# Reading a designed interface, one edit at a time

The target is a nucleotidyltransferase from Bacteroidota, possibly a single domain of the full protein. The binder is an 89-residue minibinder. Every structure and every outcome here is computed, not measured in a laboratory.

Target sequence: MIPEVFEIWKNFDFEKLEYIIIGGFAVNIYGYNRNTGDMDVFFKDTLENRLKLNKALKASKLIEFPNVETMQFIPGYTDVNIGFGMRLDLMTSVKGLEDISFDELLNNATVVEIAGVKVNFIDYENLIKSKFAANRTKDILDIEELNKVNSKENKLD

Starting binder sequence: MITAKELKKILEENGFSMSDEEKYDELAEGIAKNALELKIEKAGKYTYFVFKLANLSPDKVLVIQVDKKGSFIVFLPDKETMEEIIKKQ

Folding the sequences together gives this model.
Amino acid sequence: MIPEVFEIWKNFDFEKLEYIIIGGFAVNIYGYNRNTGDMDVFFKDTLENRLKLNKALKASKLIEFPNVETMQFIPGYTDVNIGFGMRLDLMTSVKGLEDISFDELLNNATVVEIAGVKVNFIDYENLIKSKFAANRTKDILDIEELNKVNSKENKLD
Amino acid sequence: MITAKELKKILEENGFSMSDEEKYDELAEGIAKNALELKIEKAGKYTYFVFKLANLSPDKVLVIQVDKKGSFIVFLPDKETMEEIIKKQ
């Protein structure tokens, strides 16, 4: 694990940021270990949470959002370089999950504790749903590999 | 009048580029087509590219904020907000 990623998780936890890790990092925790160039973070879109995000970014020595209260988080128009070829991707909506409240997604999240730090990952069902909705070649492969690892044949009993 | 190629050269000379070449081309073309004025402001740990564009309200600017690691934010503040942001640095 890259130390810079853990520092971000630590600062997210310290600030009580309401967030869920999705995408390739979530694919990894469900048993398909593949390279990912981004840490994809879905966060709750409230003024309070946006302020927490900026505090956590500052504590992590990352770019600070000068107009965080009102800025639009659009893929391709924010790019947060973590280092070592890895980027932090921040979003307030996820294709395929628009009809589920953030609070419900967070309540269903898989919480992993690493060195005393709690990290929220999207639950398996909603990870798969988001991948079906995105429907890119890599998303189809992720679904296929995850199904191989998590099939009911592997879950006897 | 500036071309997108000339704009990208200025941006890159001052620390900004995008790895997504298609998005970068779209941004550069959109700015170059509409650019009335560019100011480059270095304040604190950031470089700000401040564009006045013909297709925005007169009190709005398009801004690219870049840190030394190449992280960036593109946003659309009003001029007063941008002046306060730079002053706070």

## The site

The target offers an exposed strand, Thr78 to Asn81, with Arg87 nearby, flanked by loops running from Lys61 to Asn67 and from Thr70 to Tyr77. The surface is mixed: Ile63, Phe65, Pro66, Met71 and Tyr77 are greasy or aromatic, while Glu64, Asn67 and Thr78 are polar.

The binder meets it mainly with strand 4. There, Phe72 and Val74 pair backbone to backbone with Asp79 and Tyr77, and Ile73 sits among Ile63, Phe65, Met71 and Thr78. On strand 2, Tyr46 rests on Ile63 and its side chain hydrogen-bonds to the backbone of Glu64. Helix 2 approaches Tyr77, and helix 3 reaches Pro66. Each mutant below is compared with the reference, the best design so far.

## Glutamate for Lys23, alanine for Tyr46

This mutant puts glutamate in place of Lys23 on helix 2 and alanine in place of Tyr46 on strand 2. Scoring the pair suggests poorer binding to the target, so the reference stays. Residue 23 only grazes the target before and after. Alanine, however, loses both the contact with Ile63 and the hydrogen bond to Glu64's backbone. That loss probably matters, since alanine has neither ring nor hydroxyl, but the two edits are not separated.

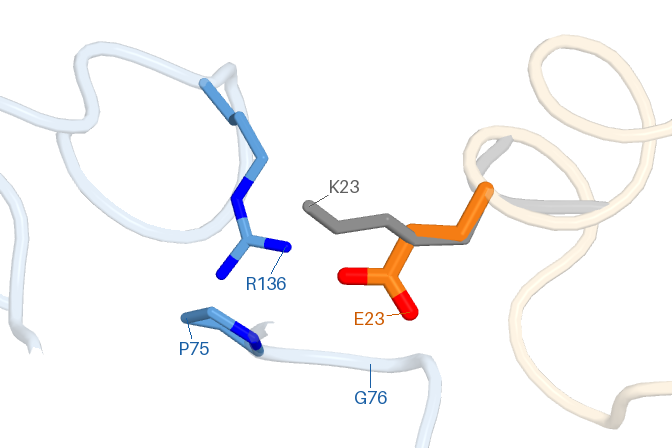
Glutamate in place of Lys23, with the old side chain in gray, the new one in orange and the target's Pro75, Gly76 and Arg136 in blue. In every panel, a dashed line is a polar contact in that particular model; the description keeps to bonds found in a majority of the models.

## Tyrosine for Met18, valine for Lys23 and for Ile85

Here tyrosine replaces Met18 in a loop, valine replaces Lys23 on helix 2, and valine replaces Ile85 on helix 3. The predicted affinity shows a loss, and the reference is unchanged. Tyr18 now lies against the target's Asp79, Val23 against Tyr77, and Val85 keeps Ile85's contact with Pro66. Ile73 loses Met71. The new contacts look reasonable, so they don't explain the result.

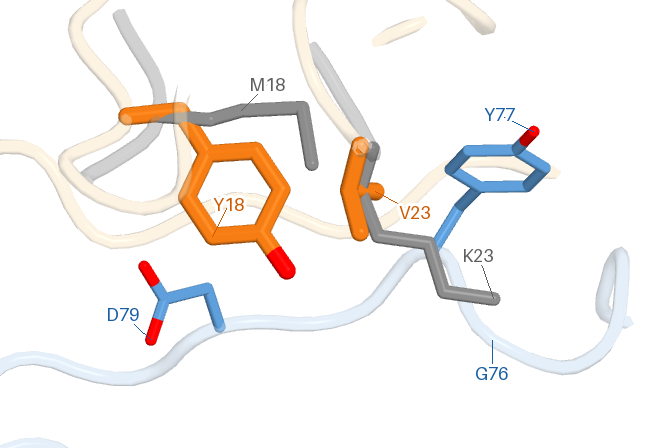
Valine in place of Lys23 and tyrosine in place of Met18, near the target's Gly76, Tyr77 and Asp79.

## Methionine for Tyr46, glutamate for Val74, leucine for Phe75

This mutant combines methionine in place of Tyr46 on strand 2 with glutamate in place of Val74 and leucine in place of Phe75, both on strand 4. Its affinity probably sinks below the reference, which is kept. The binder shifts on the target. Met46 has no steady contact, Glu74 trades Tyr77 for Met71, and Leu75 gives up Pro66. One plausible cause is the charge placed where Val74 had met an aromatic ring, though the edits can't be told apart.

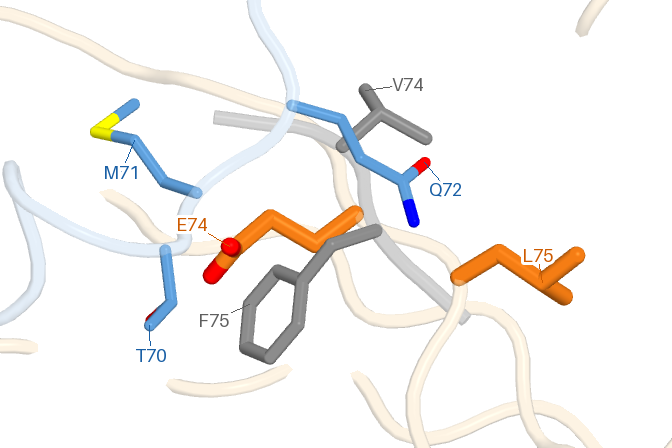
Glutamate in place of Val74 and leucine in place of Phe75, near the target's Thr70, Met71 and Gln72.

## Phenylalanine for Tyr48, serine for Ile73

Phenylalanine takes the place of Tyr48 on strand 2, and serine the place of Ile73 on strand 4. Placed in the reference, the pair favorably shifts predicted binding to the target, and both edits are carried forward. Residue 48 has no steady contact either way. Ser73 gives up Ile63, Phe65 and Met71 but gains a hydrogen bond to the target's Thr78. A small hydroxyl may suit this polar neighbor better than a bulky greasy chain. Nearby, Tyr46 now also touches Pro66, and Gln65 hydrogen-bonds to Asn67.

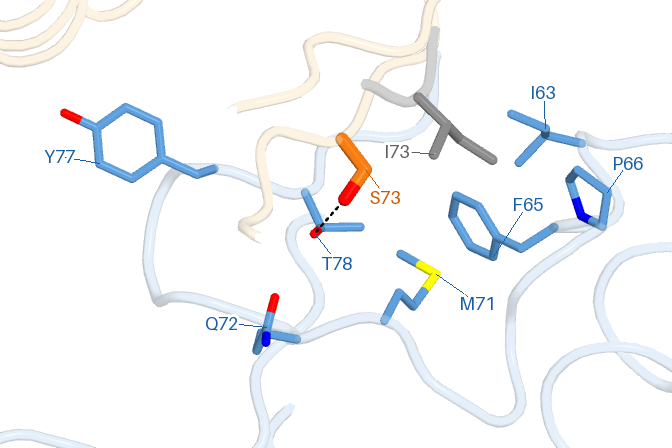
Serine in place of Ile73, with the target's Ile63, Phe65, Pro66, Met71, Gln72, Tyr77 and Thr78.

## Aspartate for Lys23

Aspartate replaces Lys23 on helix 2, alone this time. My guess, from the predictions, is that it weakens binding, so lysine stays. In the reference, Lys23 lies along the target's Gly76 and Tyr77, and its backbone hydrogen-bonds to Tyr77. The backbone bond survives, but the side-chain contact disappears. Aspartate is probably too short to replace lysine's long carbon chain.

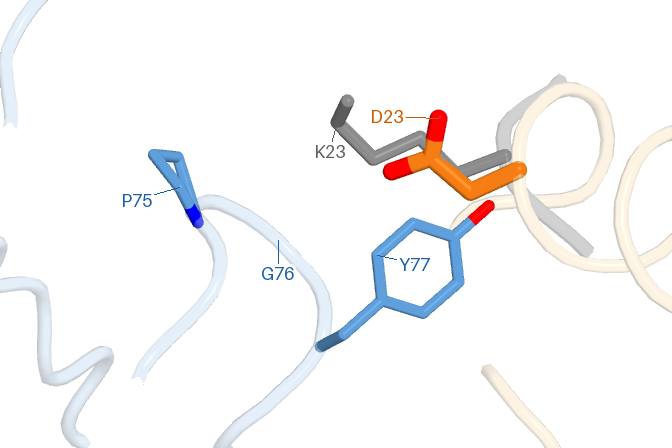
Aspartate in place of Lys23, beside the target's Pro75, Gly76 and Tyr77.

## Phenylalanine for Tyr46, alanine for Phe72, serine for Ile85

This mutant carries phenylalanine in place of Tyr46 on strand 2, alanine in place of Phe72 on strand 4, and serine in place of Ile85 on helix 3. Scoring suggests much poorer binding to the target, and none of the edits is kept. The model gives no trustworthy pose, so new contacts can't be read. In the reference, Phe72 covers Tyr77 and Asp79, while Ile85 touches Pro66 and Asn67. Alanine and serine offer far less surface for those jobs, a likely but unproven reason.

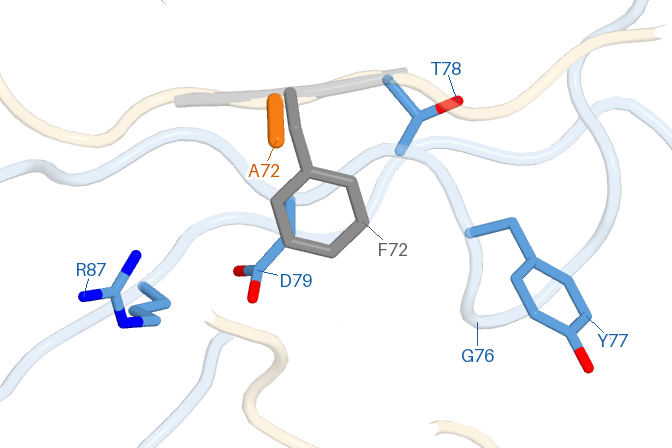
Alanine in place of Phe72, near the target's Gly76, Tyr77, Thr78, Asp79 and Arg87.

## Proline for Ser19, lysine for Leu76, isoleucine for Met82

Proline replaces Ser19 in a loop, lysine replaces Leu76 on strand 4, and isoleucine replaces Met82 on helix 3. The predicted affinity is again a loss, and the reference stands. Pro19 settles against the target's Arg87, and residue 76 keeps its backbone hydrogen bond to Gln72. Ile82 loses a faint touch on Asn67. These small changes don't account for the drop.

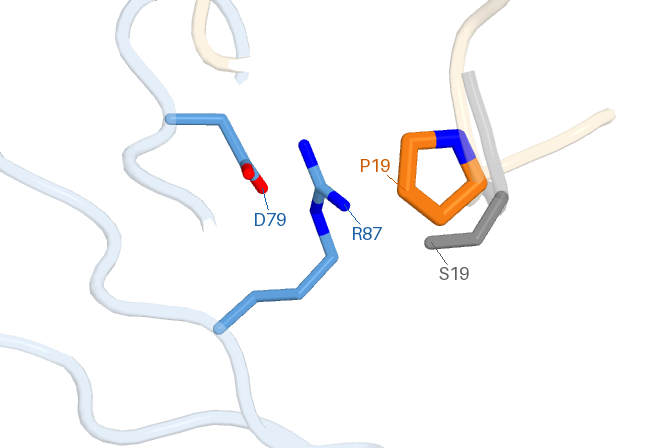
Proline in place of Ser19, near the target's Asp79 and Arg87.

## Arginine for Tyr46, alanine for Gln65, histidine for Phe72

The edits are arginine in place of Tyr46 on strand 2, alanine in place of Gln65 on strand 3, and histidine in place of Phe72 on strand 4. The mutant's predicted affinity probably sinks far below the reference, which is retained. No reliable pose emerges. In the reference, Gln65 rests on Pro66 and hydrogen-bonds to Asn67, and alanine cannot make that side-chain bond. This may contribute, but three contacting residues change at once.

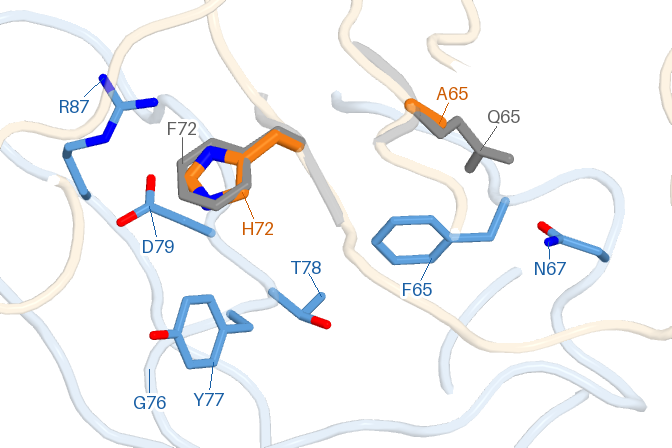
Histidine in place of Phe72 and alanine in place of Gln65, laid onto the earlier pose with the target's Phe65, Asn67, Gly76, Tyr77, Thr78, Asp79 and Arg87.

## Asparagine for Met18, serine for Gln65, isoleucine for Leu76

Asparagine stands in for Met18 in its loop, serine for Gln65 on strand 3, and isoleucine for Leu76 on strand 4. Together they shift predicted binding strongly and unfavorably, so the reference holds. The pose is again unreliable. Met18 had been lying on the target's Tyr77, and a small polar asparagine is probably a weaker partner for that ring. The share owed to each edit remains unknown.

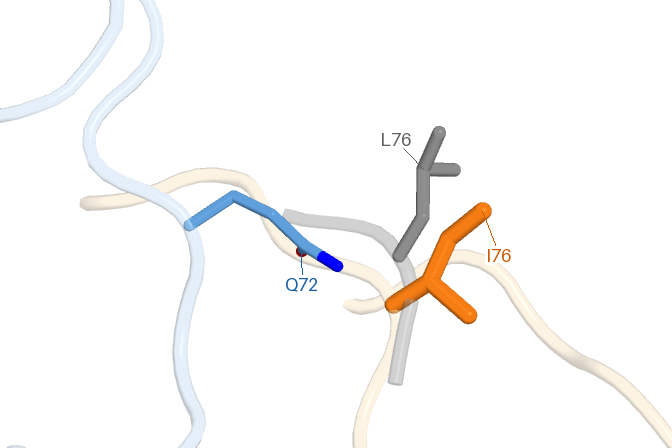
Isoleucine in place of Leu76, laid onto the earlier pose beside the target's Gln72.

## Aspartate for Ser73

A single edit puts aspartate in place of Ser73 on strand 4. My guess, following the predictions, is that it weakens binding severely, and serine remains. Ser73 makes a hydrogen bond to the target's Thr78, whereas the aspartate mutant has no dependable pose. Aspartate is only slightly larger, so its negative charge is the likelier problem in this closely packed spot.

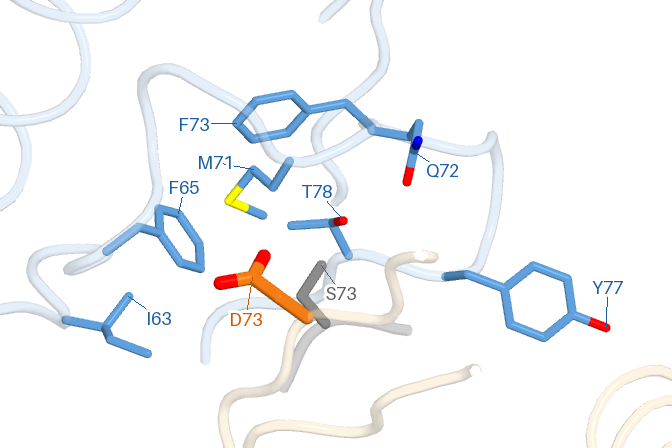
Aspartate in place of Ser73, laid onto the earlier pose with the target's Ile63, Phe65, Met71, Gln72, Phe73, Tyr77 and Thr78.

## Lysine for Glu80, glutamine for Met82, valine for Ile85

Three helix 3 edits come together: lysine in place of Glu80, glutamine in place of Met82, and valine in place of Ile85. Scoring them suggests better binding to the target, and all three join the reference. Residue 80 has no steady contact before or after. Gln82 turns a faint touch on Asn67 into a hydrogen bond, and Val85 keeps Ile85's contacts with Pro66 and Asn67. The amide of Gln82 is a natural match for polar Asn67, which may help.

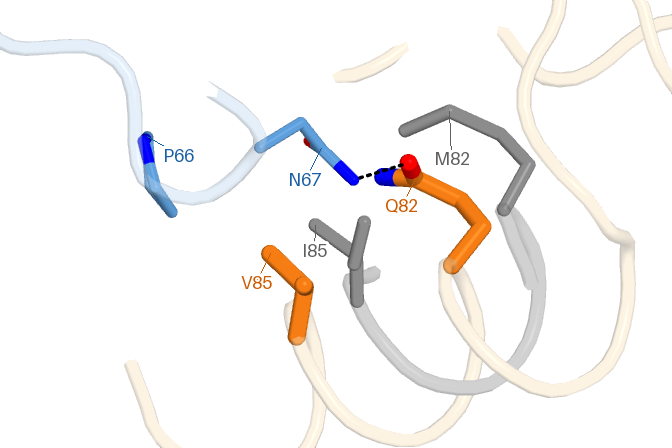
Valine in place of Ile85 and glutamine in place of Met82, near the target's Pro66 and Asn67.

## Isoleucine for Thr81

Isoleucine replaces Thr81, also on helix 3. The predicted affinity is at parity, and threonine is kept. Both side chains only graze the target's Asn67, which fits an edit of little consequence.

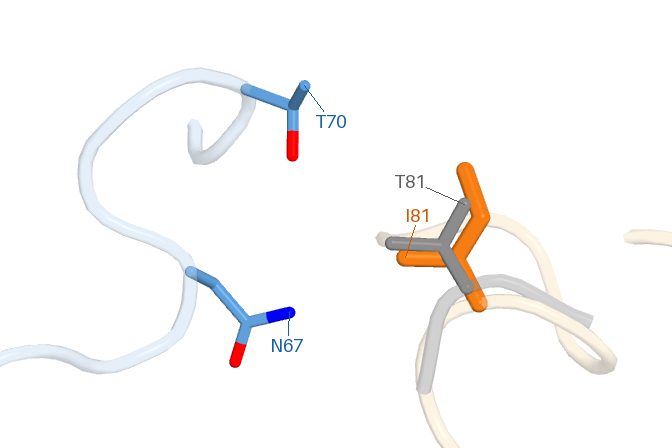
Isoleucine in place of Thr81, near the target's Asn67 and Thr70.

## Arginine for Glu26, alanine for Gln82

Arginine replaces Glu26 on helix 2, and alanine replaces Gln82 on helix 3. The mutant's predicted affinity probably sinks far below the reference, which is unchanged. Arg26 reaches the target's Ile140, while Ala82 loses the hydrogen bond to Asn67. Lys23 also loses its contact with Gly76 and its backbone bond to Tyr77. Losing the amide at 82 likely costs something, but the arginine may cost as much.

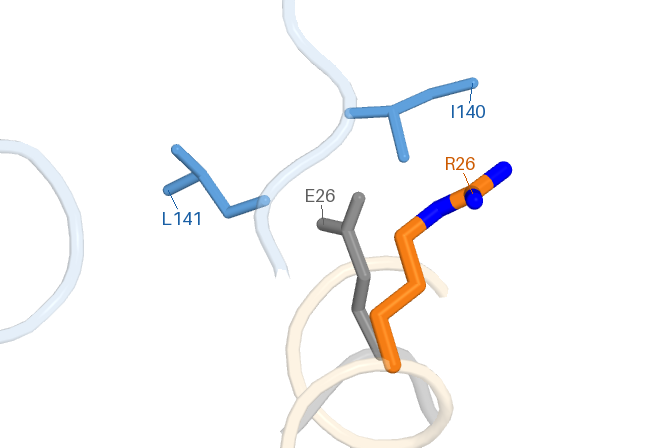
Arginine in place of Glu26, near the target's Ile140 and Leu141.

## Lysine for Glu26

Lysine now replaces Glu26 by itself. In the reference, it shifts predicted binding unfavorably, so glutamate stays. Glu26 barely meets Tyr77, and Lys26 barely meets the target's Asp139. Opposite charges might have been expected to help there, yet the contacts offer no clear reason for the decline.

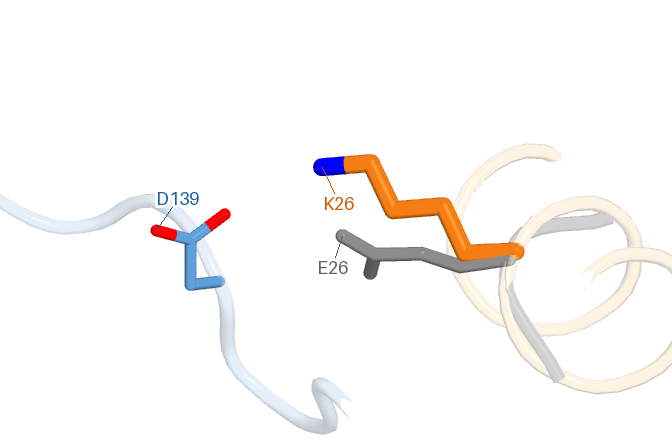
Lysine in place of Glu26, near the target's Asp139.

## Tryptophan for Lys23, leucine for Phe75

Tryptophan replaces Lys23 on helix 2, and leucine replaces Phe75 on strand 4. My guess, again from the predictions, is that the pair weakens binding greatly, and neither is kept. Trp23 still covers Gly76 and Tyr77, but Leu75 keeps Met71 and loses Asn67. The binder also shifts, and Ser73 loses its hydrogen bond to Thr78. Tryptophan's bulk may force that movement, though leucine could share the blame.

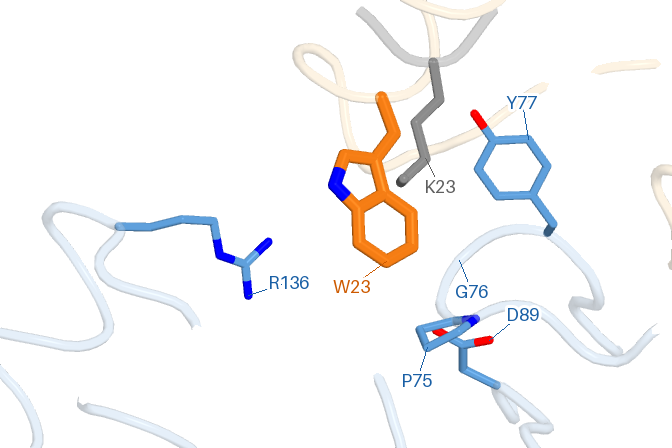
Tryptophan in place of Lys23, near the target's Pro75, Gly76, Tyr77, Asp89 and Arg136.

## Glutamate for Pro77

Glutamate replaces Pro77 at the end of strand 4. Scoring this single edit suggests better binding to the target, and it enters the reference. Pro77 only brushes Asn67, whereas Glu77 hydrogen-bonds to both Asn67 and Thr70 and lies against Thr70. A polar, charged side chain probably suits these two polar residues better than proline can.

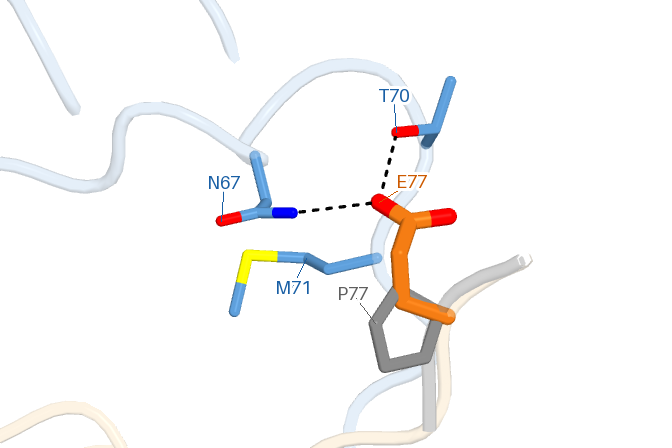
Glutamate in place of Pro77, with the target's Asn67, Thr70 and Met71.

## The final design

The best design overall is this last mutant. It carries phenylalanine at 48, serine at 73, glutamate at 77, lysine at 80, glutamine at 82 and valine at 85. It is predicted to bind far better than the start, with a confidently modelled interface, though whether it really binds is unknown.

Final binder sequence: MITAKELKKILEENGFSMSDEEKYDELAEGIAKNALELKIEKAGKYTFFVFKLANLSPDKVLVIQVDKKGSFSVFLEDKKTQEEVIKKQ

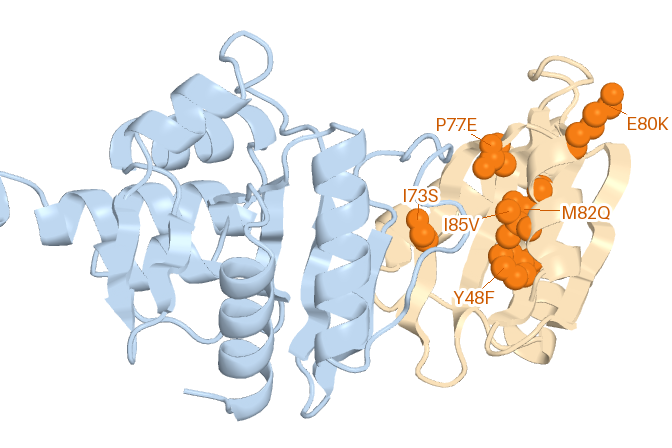
The whole complex, with the target in pale blue, the binder in pale orange and the side chains that differ from the start as orange spheres.

## What this target wants from a binder

The predictions favor a strand 4 that pairs with the target's edge through Phe72 and Val74. An aromatic at 72 looks valuable against Tyr77 and Asp79, although its replacements were tested only alongside other edits. Position 73 wants something small and neutral that can hydrogen-bond to Thr78. Aspartate there, tested alone, is strongly disfavored. Position 77 favors glutamate, which reaches Asn67 and Thr70.

Around the strand, the predictions favor keeping Tyr46 for Ile63, Pro66 and the backbone of Glu64, and Gln65 beside it. On helix 3, glutamine at 82 suits Asn67 and a compact greasy residue at 85 suits Pro66, but both arrived in a group. On helix 2, Lys23 is best left alone: aspartate is worse by itself, and glutamate, valine and tryptophan all appear in mutants that lose ground. Glu26 is also best kept, though the contacts don't say why.

The main things to avoid are a negative charge at 73, a shortened side chain at 23, and several simultaneous changes among the residues that hold the interface.